# Fitting a minibinder to a cyanobacterial DUF952 protein

A tyrosine sits between a leucine and an aspartate in a loop of the target, a DUF952 domain-containing protein from Cyanophyceae. This run mutated a 69-residue minibinder against that protein.

Target sequence, possibly a single domain: MQIVFHIVARKETENRKSRAYYEPSSLLTEGFIHCSYLHQVCRVANLFYQGQTDLLLMEIDKTKIGCQVIDEDLYDSGETFPHVYGKIPWYAVIAVHEFPTNEDGTFNLPSSVVAK

Starting binder: SLREAVRERLREMSSSKGGRSSRRLRAYRSLLERILRTVEDPNVSEDDKVEKQEILEIFYRRWKELENQ

Here is the predicted structure of the unmutated complex.
Amino acid sequence: MQIVFHIVARKETENRKSRAYYEPSSLLTEGFIHCSYLHQVCRVANLFYQGQTDLLLMEIDKTKIGCQVIDEDLYDSGETFPHVYGKIPWYAVIAVHEFPTNEDGTFNLPSSVVAK
Amino acid sequence: SLREAVRERLREMSSSKGGRSSRRLRAYRSLLERILRTVEDPNVSEDDKVEKQEILEIFYRRWKELENQ
């Protein structure tokens, strides 16, 4: 099983019961959904999401996404990230974890992810 | 300032309809918006803001190089 993660605001998951797909605005504005492999999650969170509250971490079975997933480095950072070029069916989402900040606004991997 | 320069350039791209923005340019725009947000967040420590400011400069410079291709 290949796993990718996606950082998301809770409000963007609230329509899960009524929709077959997760379809965030980044599909319109960027053309893809930005995901991370496990080892990339906290660095992304600390760089781009520091201080933000009420976030969740979606754990996604990459093999069930269905649309194209490209590991690419669009930022010339020296590191590739999995980008999903389409909406993600909710059945591909294995788990949704709480993703709280530490007291200083930084992130660690949730215990629910590490406990596996 | 660097932050004001980035802010102005992002504004210019927002107002440009039918632009020839490549997928890569749009991704850089989104990246810069995210970094700028954290640099300006009052809940982020000043030491962390210094680090993010340095990263903002690096990616802004790379973005400008991409636009000139």

All structures and binding effects here were computed rather than measured, and may be mistaken. Each step mutated the incumbent, meaning the best design so far, and was judged against it. Mutations always refer to the binder.

## Step 1: R24N, L31H, I55F, R62L

R24 and L31 lay in binder helix 2, I55 and R62 in helix 3. The starting design had no reliable placement, so their partners were unknown. The predicted verdict on the set was a loss. The variant could not be placed either, leaving no contacts to explain it.

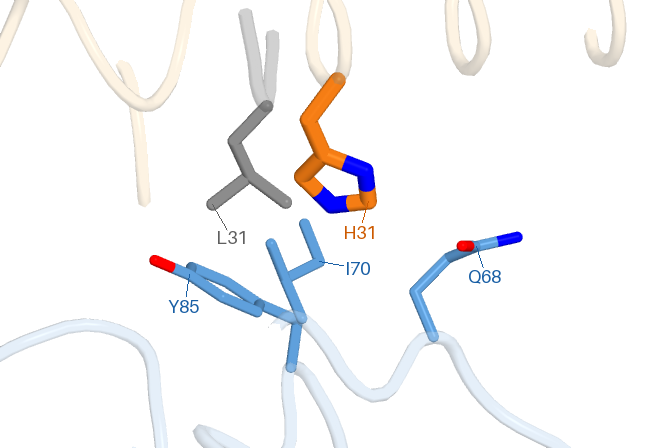
L31H near target Q68, I70 and Y85, with the old binder laid onto the new pose, the old side chain gray, the new one orange and target residues blue. In every panel, a dashed line is a polar contact in that particular model; only those that persist from model to model count as bonds in the text.

## Step 2: S30R

S30, a small polar residue in helix 2, likewise had no known partner. On this prediction, arginine would weaken binding. The pose stayed uncertain and offered no explanation.

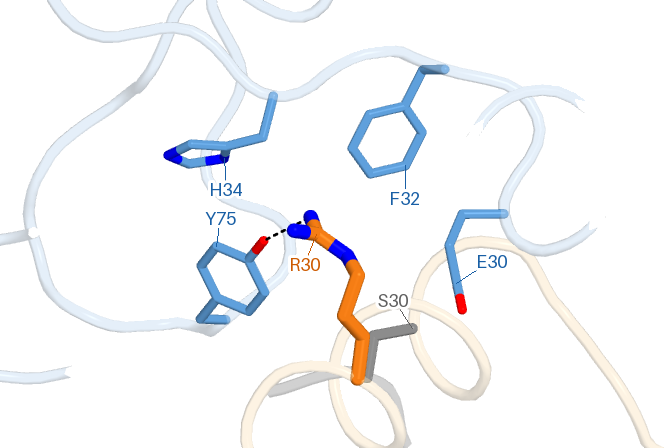
S30R with target E30, F32, H34 and Y75.

## Step 3: R24Y

This mutation traded the still unplaced R24 for an uncharged aromatic. The variant was predicted to bind less strongly than the incumbent, again without a trustworthy pose.

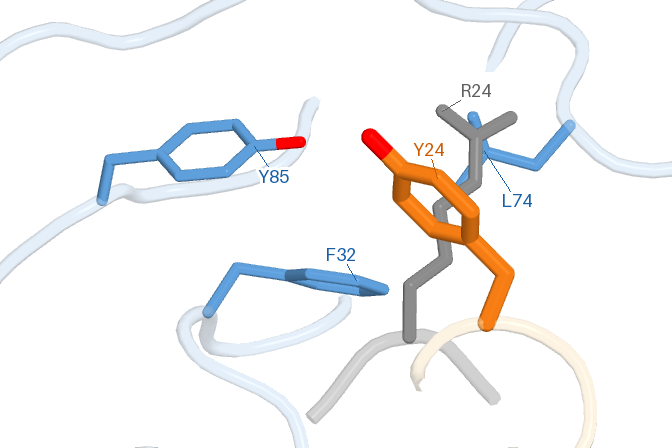
R24Y near target F32, L74 and Y85, with the old binder laid onto the new pose.

## Step 4: L31F

L31, also without known contacts, became a larger, aromatic residue. The computed verdict was a gain, and L31F was kept. The binder now had a credible pose, with F31 packed against target F48 and Y75. A ring lying against these aromatics probably supplied an anchor that leucine could not.

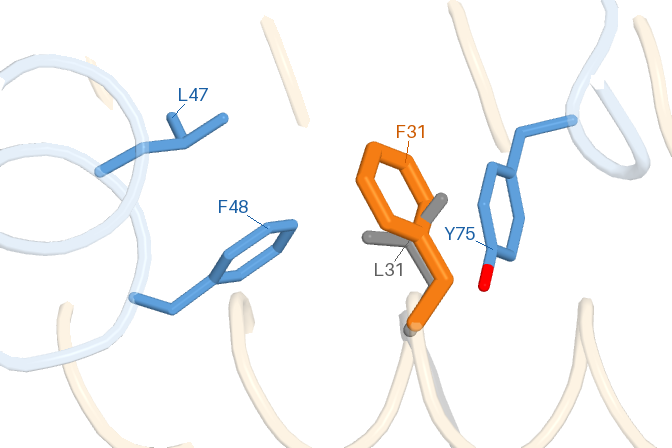
L31F with target L47, F48 and Y75.

## Step 5: D41N

D41, in the loop between helices 2 and 3, rested on target G51. In the model, D41N strengthened binding, and it was carried forward. Asparagine rested on the same glycine, so the contacts did not explain the gain, though a neutral amide may suit that spot better than a charge.

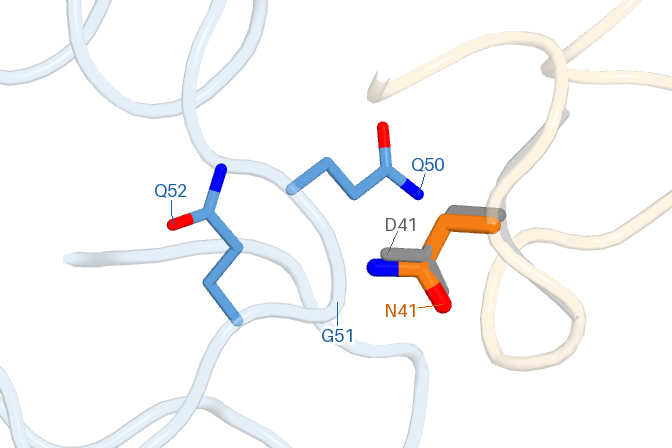
D41N with target Q50, G51 and Q52.

## Step 6: A27M

A27 in helix 2 packed against target L74 and Y75. The methionine variant was expected to bind less well than the incumbent. M27 touched target F32 and Y75, and binder R23 and R26 found new contacts. Farther along, however, I35 left target L47, and T38 lost its hydrogen bond to the target F48 backbone. The longer side chain may have levered the helix out of position.

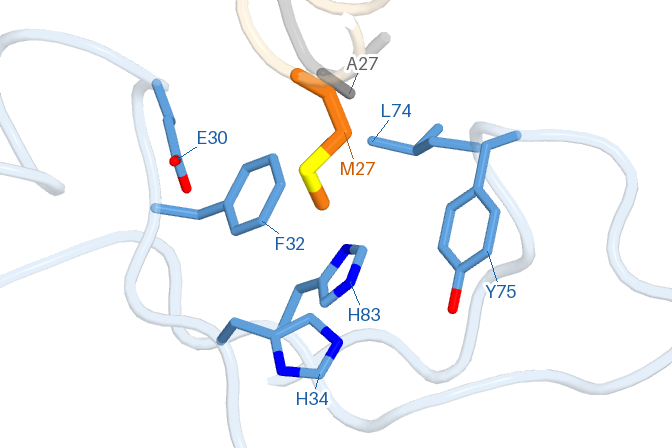
A27M with target F32, L74 and Y75.

## Step 7: R24L

R24 only grazed target L74 and D76. The modelled result for leucine was a loss. L24 still brushed L74, while binder R34 gained a hydrogen bond to target H34 and binder R23 came off target Y85. Removing a positive charge near the target's D76 may have contributed.

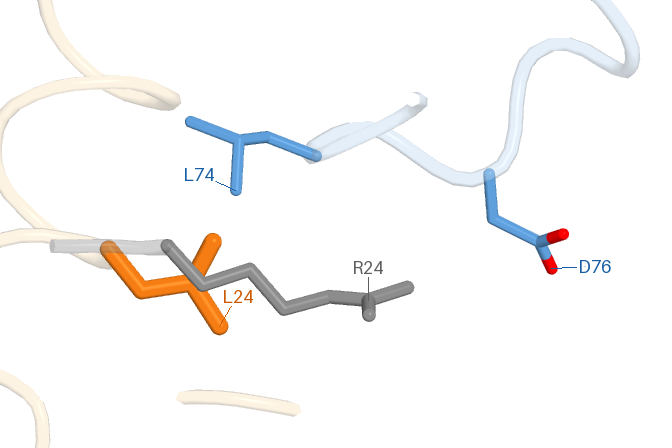
R24L with target L74 and D76.

## Step 8: A27M, S30N, V44Y, R62H

A27 lay against target L74 and Y75, and S30 hydrogen-bonded to target E30. Loop residue V44 packed on target Q50, while R62 skimmed target D76. Together, the mutations were predicted to make binding far weaker. No dependable pose remained. A27M had already fared badly alone, but the others' shares could not be separated.

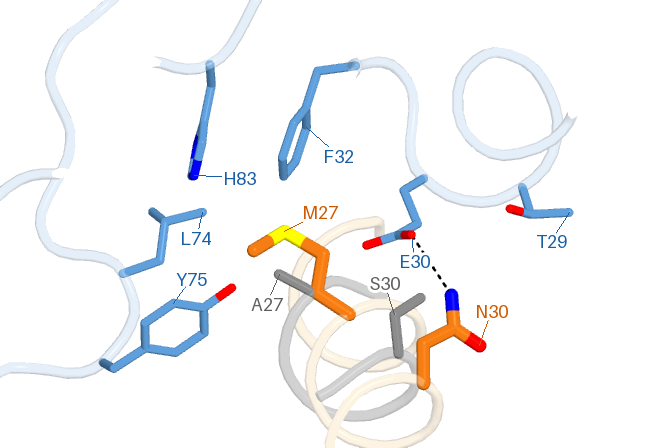
A27M and S30N with target E30, F32, L74 and Y75.

## Step 9: T38V, D48S, K52H, E67L

T38 in helix 2 hydrogen-bonded to the backbone of target L47 and F48. In helix 3, D48 and K52 both bonded to target Q50, and K52 also bonded to the target N46 backbone and packed on L47. E67 had no steady partner. The variant was computed to bind more strongly and became the incumbent.

V38 packed against target F48 and Q50, and S48 kept the bond to Q50. H52 bonded to the backbone of target N46 and L47 while still packing on L47. L67 made no lasting contact, but binder R62 gained a bond to the target Y75 backbone. Valine may suit the greasy phenyl ring, and histidine the nearby backbone, though no mutation could be credited alone.

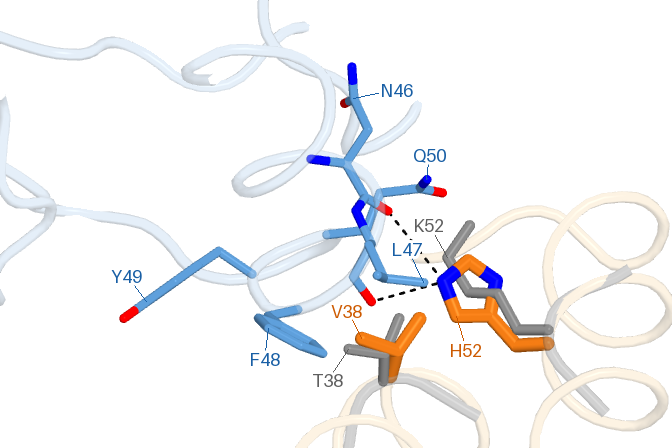
K52H and T38V with target N46, L47, F48 and Q50.

## Step 10: R26F, Y28F, S30A, V38R

All four lay in helix 2. R26 grazed target T29 and E30, S30 rested on E30, and V38 on target F48 and Q50. Y28 packed on target Y75 and hydrogen-bonded to its backbone and to D76. The predicted verdict was a large loss, and the pose became unreliable. A long, charged arginine in valine's place was a plausible cause, but was not tested alone.

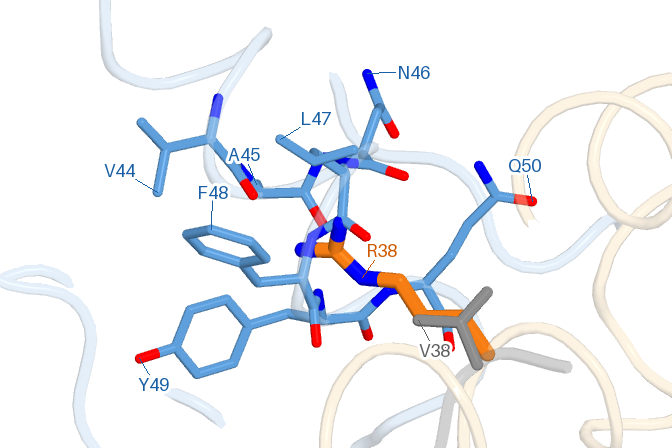
V38R near target L47, F48 and Q50, with the variant laid onto the earlier design's pose.

## Step 11: Y28R

Here Y28, with its contacts to target Y75 and D76, was changed alone. On this prediction, arginine would leave binding about the same, so the incumbent stayed. R28 packed on Y75 and bonded to the target L74 backbone, and binder A27 reached target F32. These gains may have offset the loss of binder R24's salt bridge to D76 and of the contacts from binder F59 and R62 to Y75.

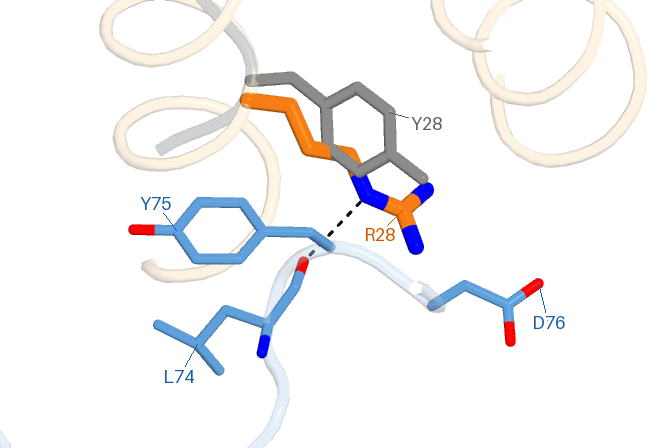
Y28R with target L74, Y75 and D76.

## Step 12: H52F

H52 bonded to the backbone of target N46 and L47 and packed on L47. The phenylalanine variant was predicted to bind far less strongly. F52 kept the packing but lost the hydrogen bonds, while binder R23 slipped off target L74 and V38 off target Q50. The position apparently needed polar atoms, which both histidine and the original lysine offered.

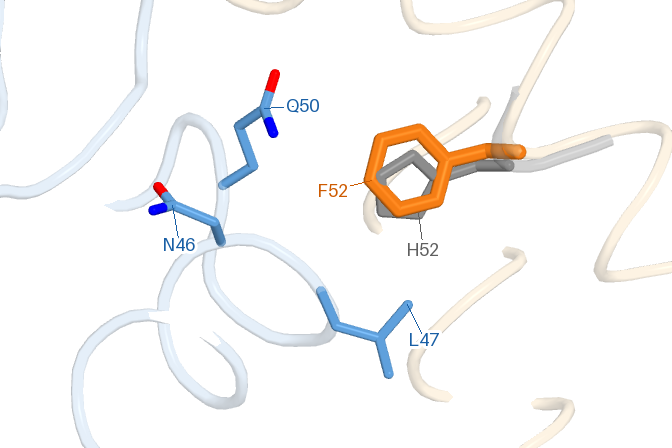
H52F with target N46, L47 and Q50.

## Step 13: N43T

Loop residue N43 packed on target G51 and hydrogen-bonded to its backbone. The computed verdict was neutral, and the mutation was not adopted. T43 only brushed target G51, E103, D104 and G105, suggesting that the asparagine's bond was dispensable.

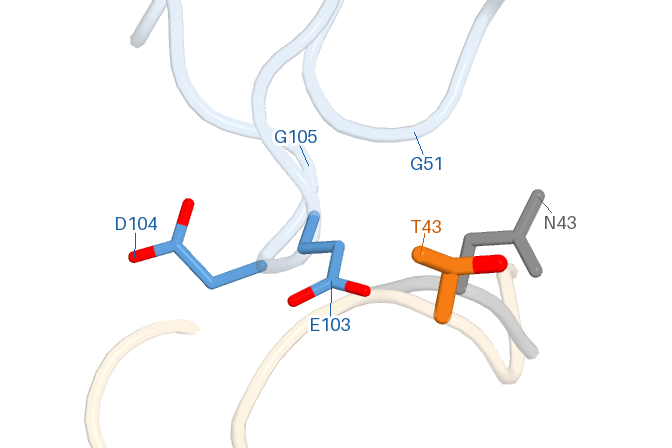
N43T with target G51, E103, D104 and G105.

## Step 14: R24K, R26Y, Y28I

R24 formed a salt bridge with target D76, R26 skimmed target T29 and E30, and Y28 engaged target Y75 and D76. In the model, the combination weakened binding. K24 lay on target L74, Y26 grazed T29, and I28 packed on Y75 without hydrogen bonds. Binder R62 also lost its bond to the Y75 backbone. New contacts from binder S30 to target E30 and I55 to target L47 apparently did not compensate.

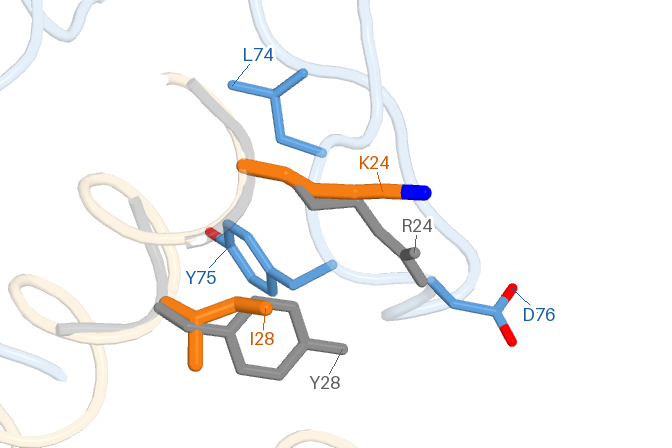
Y28I and R24K with target L74, Y75 and D76.

## Step 15: N41V

In this incumbent, N41 both packed on target G51 and bonded to its backbone. The valine variant was expected to bind far more weakly. V41 kept only the packing, and binder N43 lost hold of G51 too, although S30 gained a bond to target E30. The amide probably pinned the whole loop in a way that a branched, nonpolar side chain could not.

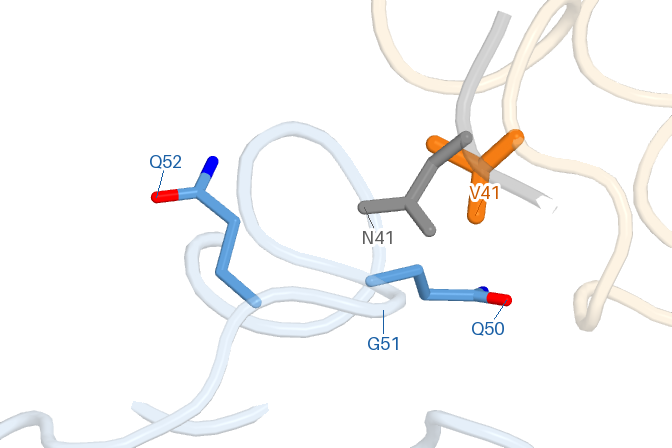
N41V with target Q50, G51 and Q52.

## Step 16: H52W

H52, bonded to the backbone of target N46 and L47, became tryptophan. The predicted verdict was a heavy loss, with no credible pose. Tryptophan can donate a hydrogen bond, so its bulk or geometry was the likely problem.

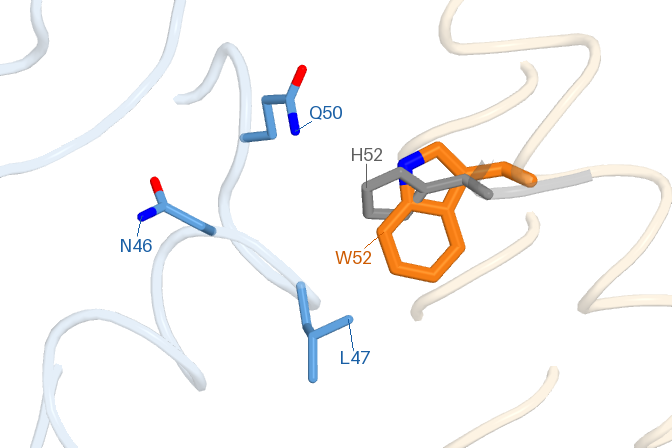
H52W with target N46, L47 and Q50.

## Step 17: Y28L, F59Y, W63L

Y28 still engaged target Y75 and D76. In helix 3, F59 packed on Y75 and W63 had no steady partner. On this prediction, the trio would make binding stronger, and all three were kept.

L28 barely reached Y75, Y59 packed on it, and L63 made no stable contact. Binder R23 left target L74, and R24 lost its salt bridge to D76. The contacts did not explain the gain, but they suggested that neither that bridge nor Y28's hydrogen bonds were essential.

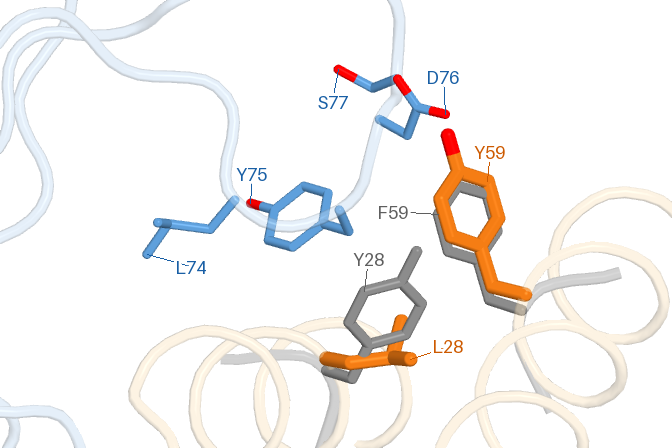
Y28L and F59Y with target L74, Y75, D76 and S77.

## Step 18: R23L, L28N, V38A, N41K

R23 in helix 2 made a salt bridge with target E72 and a hydrogen bond to target Y85. L28 grazed target Y75, V38 packed on target F48 and Q50, and N41 held target G51. The variant was computed to bind far less strongly than the incumbent and could not be placed reliably. It probably gave up too many footholds at once.

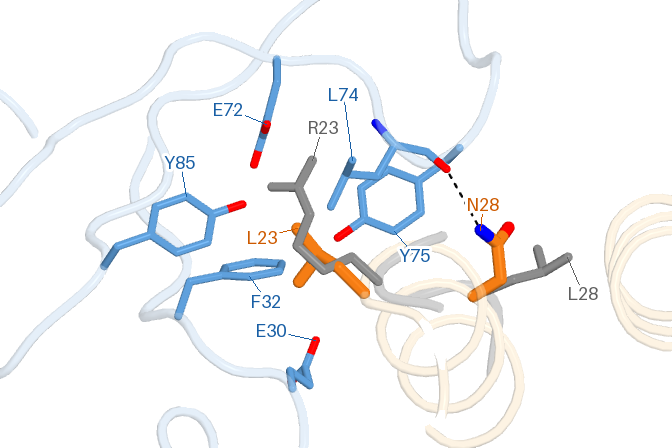
R23L and L28N with target E72, L74, Y75 and Y85.

## Step 19: R34E

R34 in helix 2 hydrogen-bonded to target H34 and packed on both H34 and F48. The modelled verdict on reversing its charge was a loss. E34 kept only the F48 contact. Glutamate was probably too short to reach the histidine, and may have been repelled by target E30.

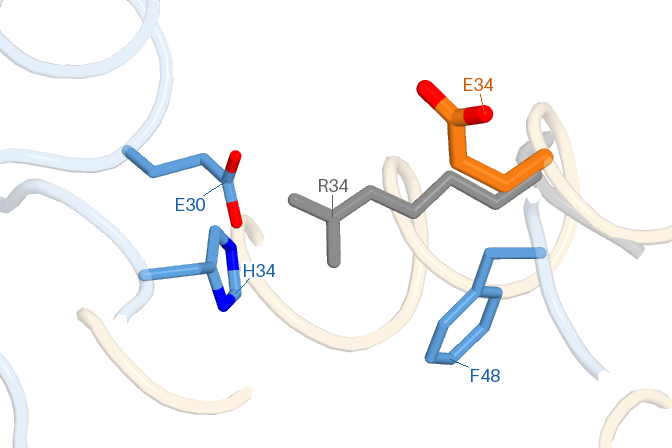
R34E with target E30, H34 and F48.

## The resulting design

The best design came from step 17 and carried Y28L, L31F, T38V, D41N, D48S, K52H, F59Y, W63L and E67L. It was predicted to bind far better than the start, with a confidently modelled interface.

Final binder: SLREAVRERLREMSSSKGGRSSRRLRALRSFLERILRVVENPNVSEDSKVEHQEILEIYYRRLKELLNQ

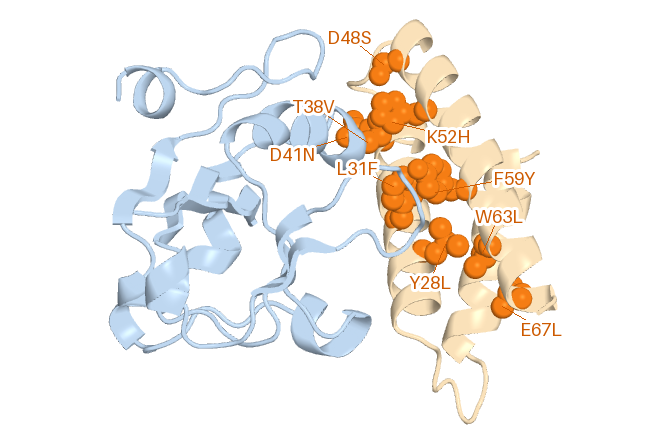
The whole final complex, with the target pale blue, the binder pale orange and side chains that differ from the start as orange spheres.

## What this target wants

The predictions favored a hydrophobic stripe on helix 2, centered on an aromatic F31 against target F48 and Y75. A small A27 fitted against target L74 and Y75, while I35 and V38 covered target L47, F48 and Q50. From helix 3, Y59 added another ring against Y75.

Around that core, they favored compact polar side chains that bond to the target's backbone, above all N41 at target G51 and H52 at target N46 and L47. R34 suited target H34. Further bonds ran from binder R23 to target E72 and Y85, S30 to target E30, S48 to target Q50, and R62 to the backbone of target Y75 and D76, though their individual worth was not established. Binder positions 28 and 43 tolerated some change.

The predictions argued against methionine at binder position 27, glutamate at 34, leucine at 24 and, most strongly, valine at 41 or phenylalanine or tryptophan at 52.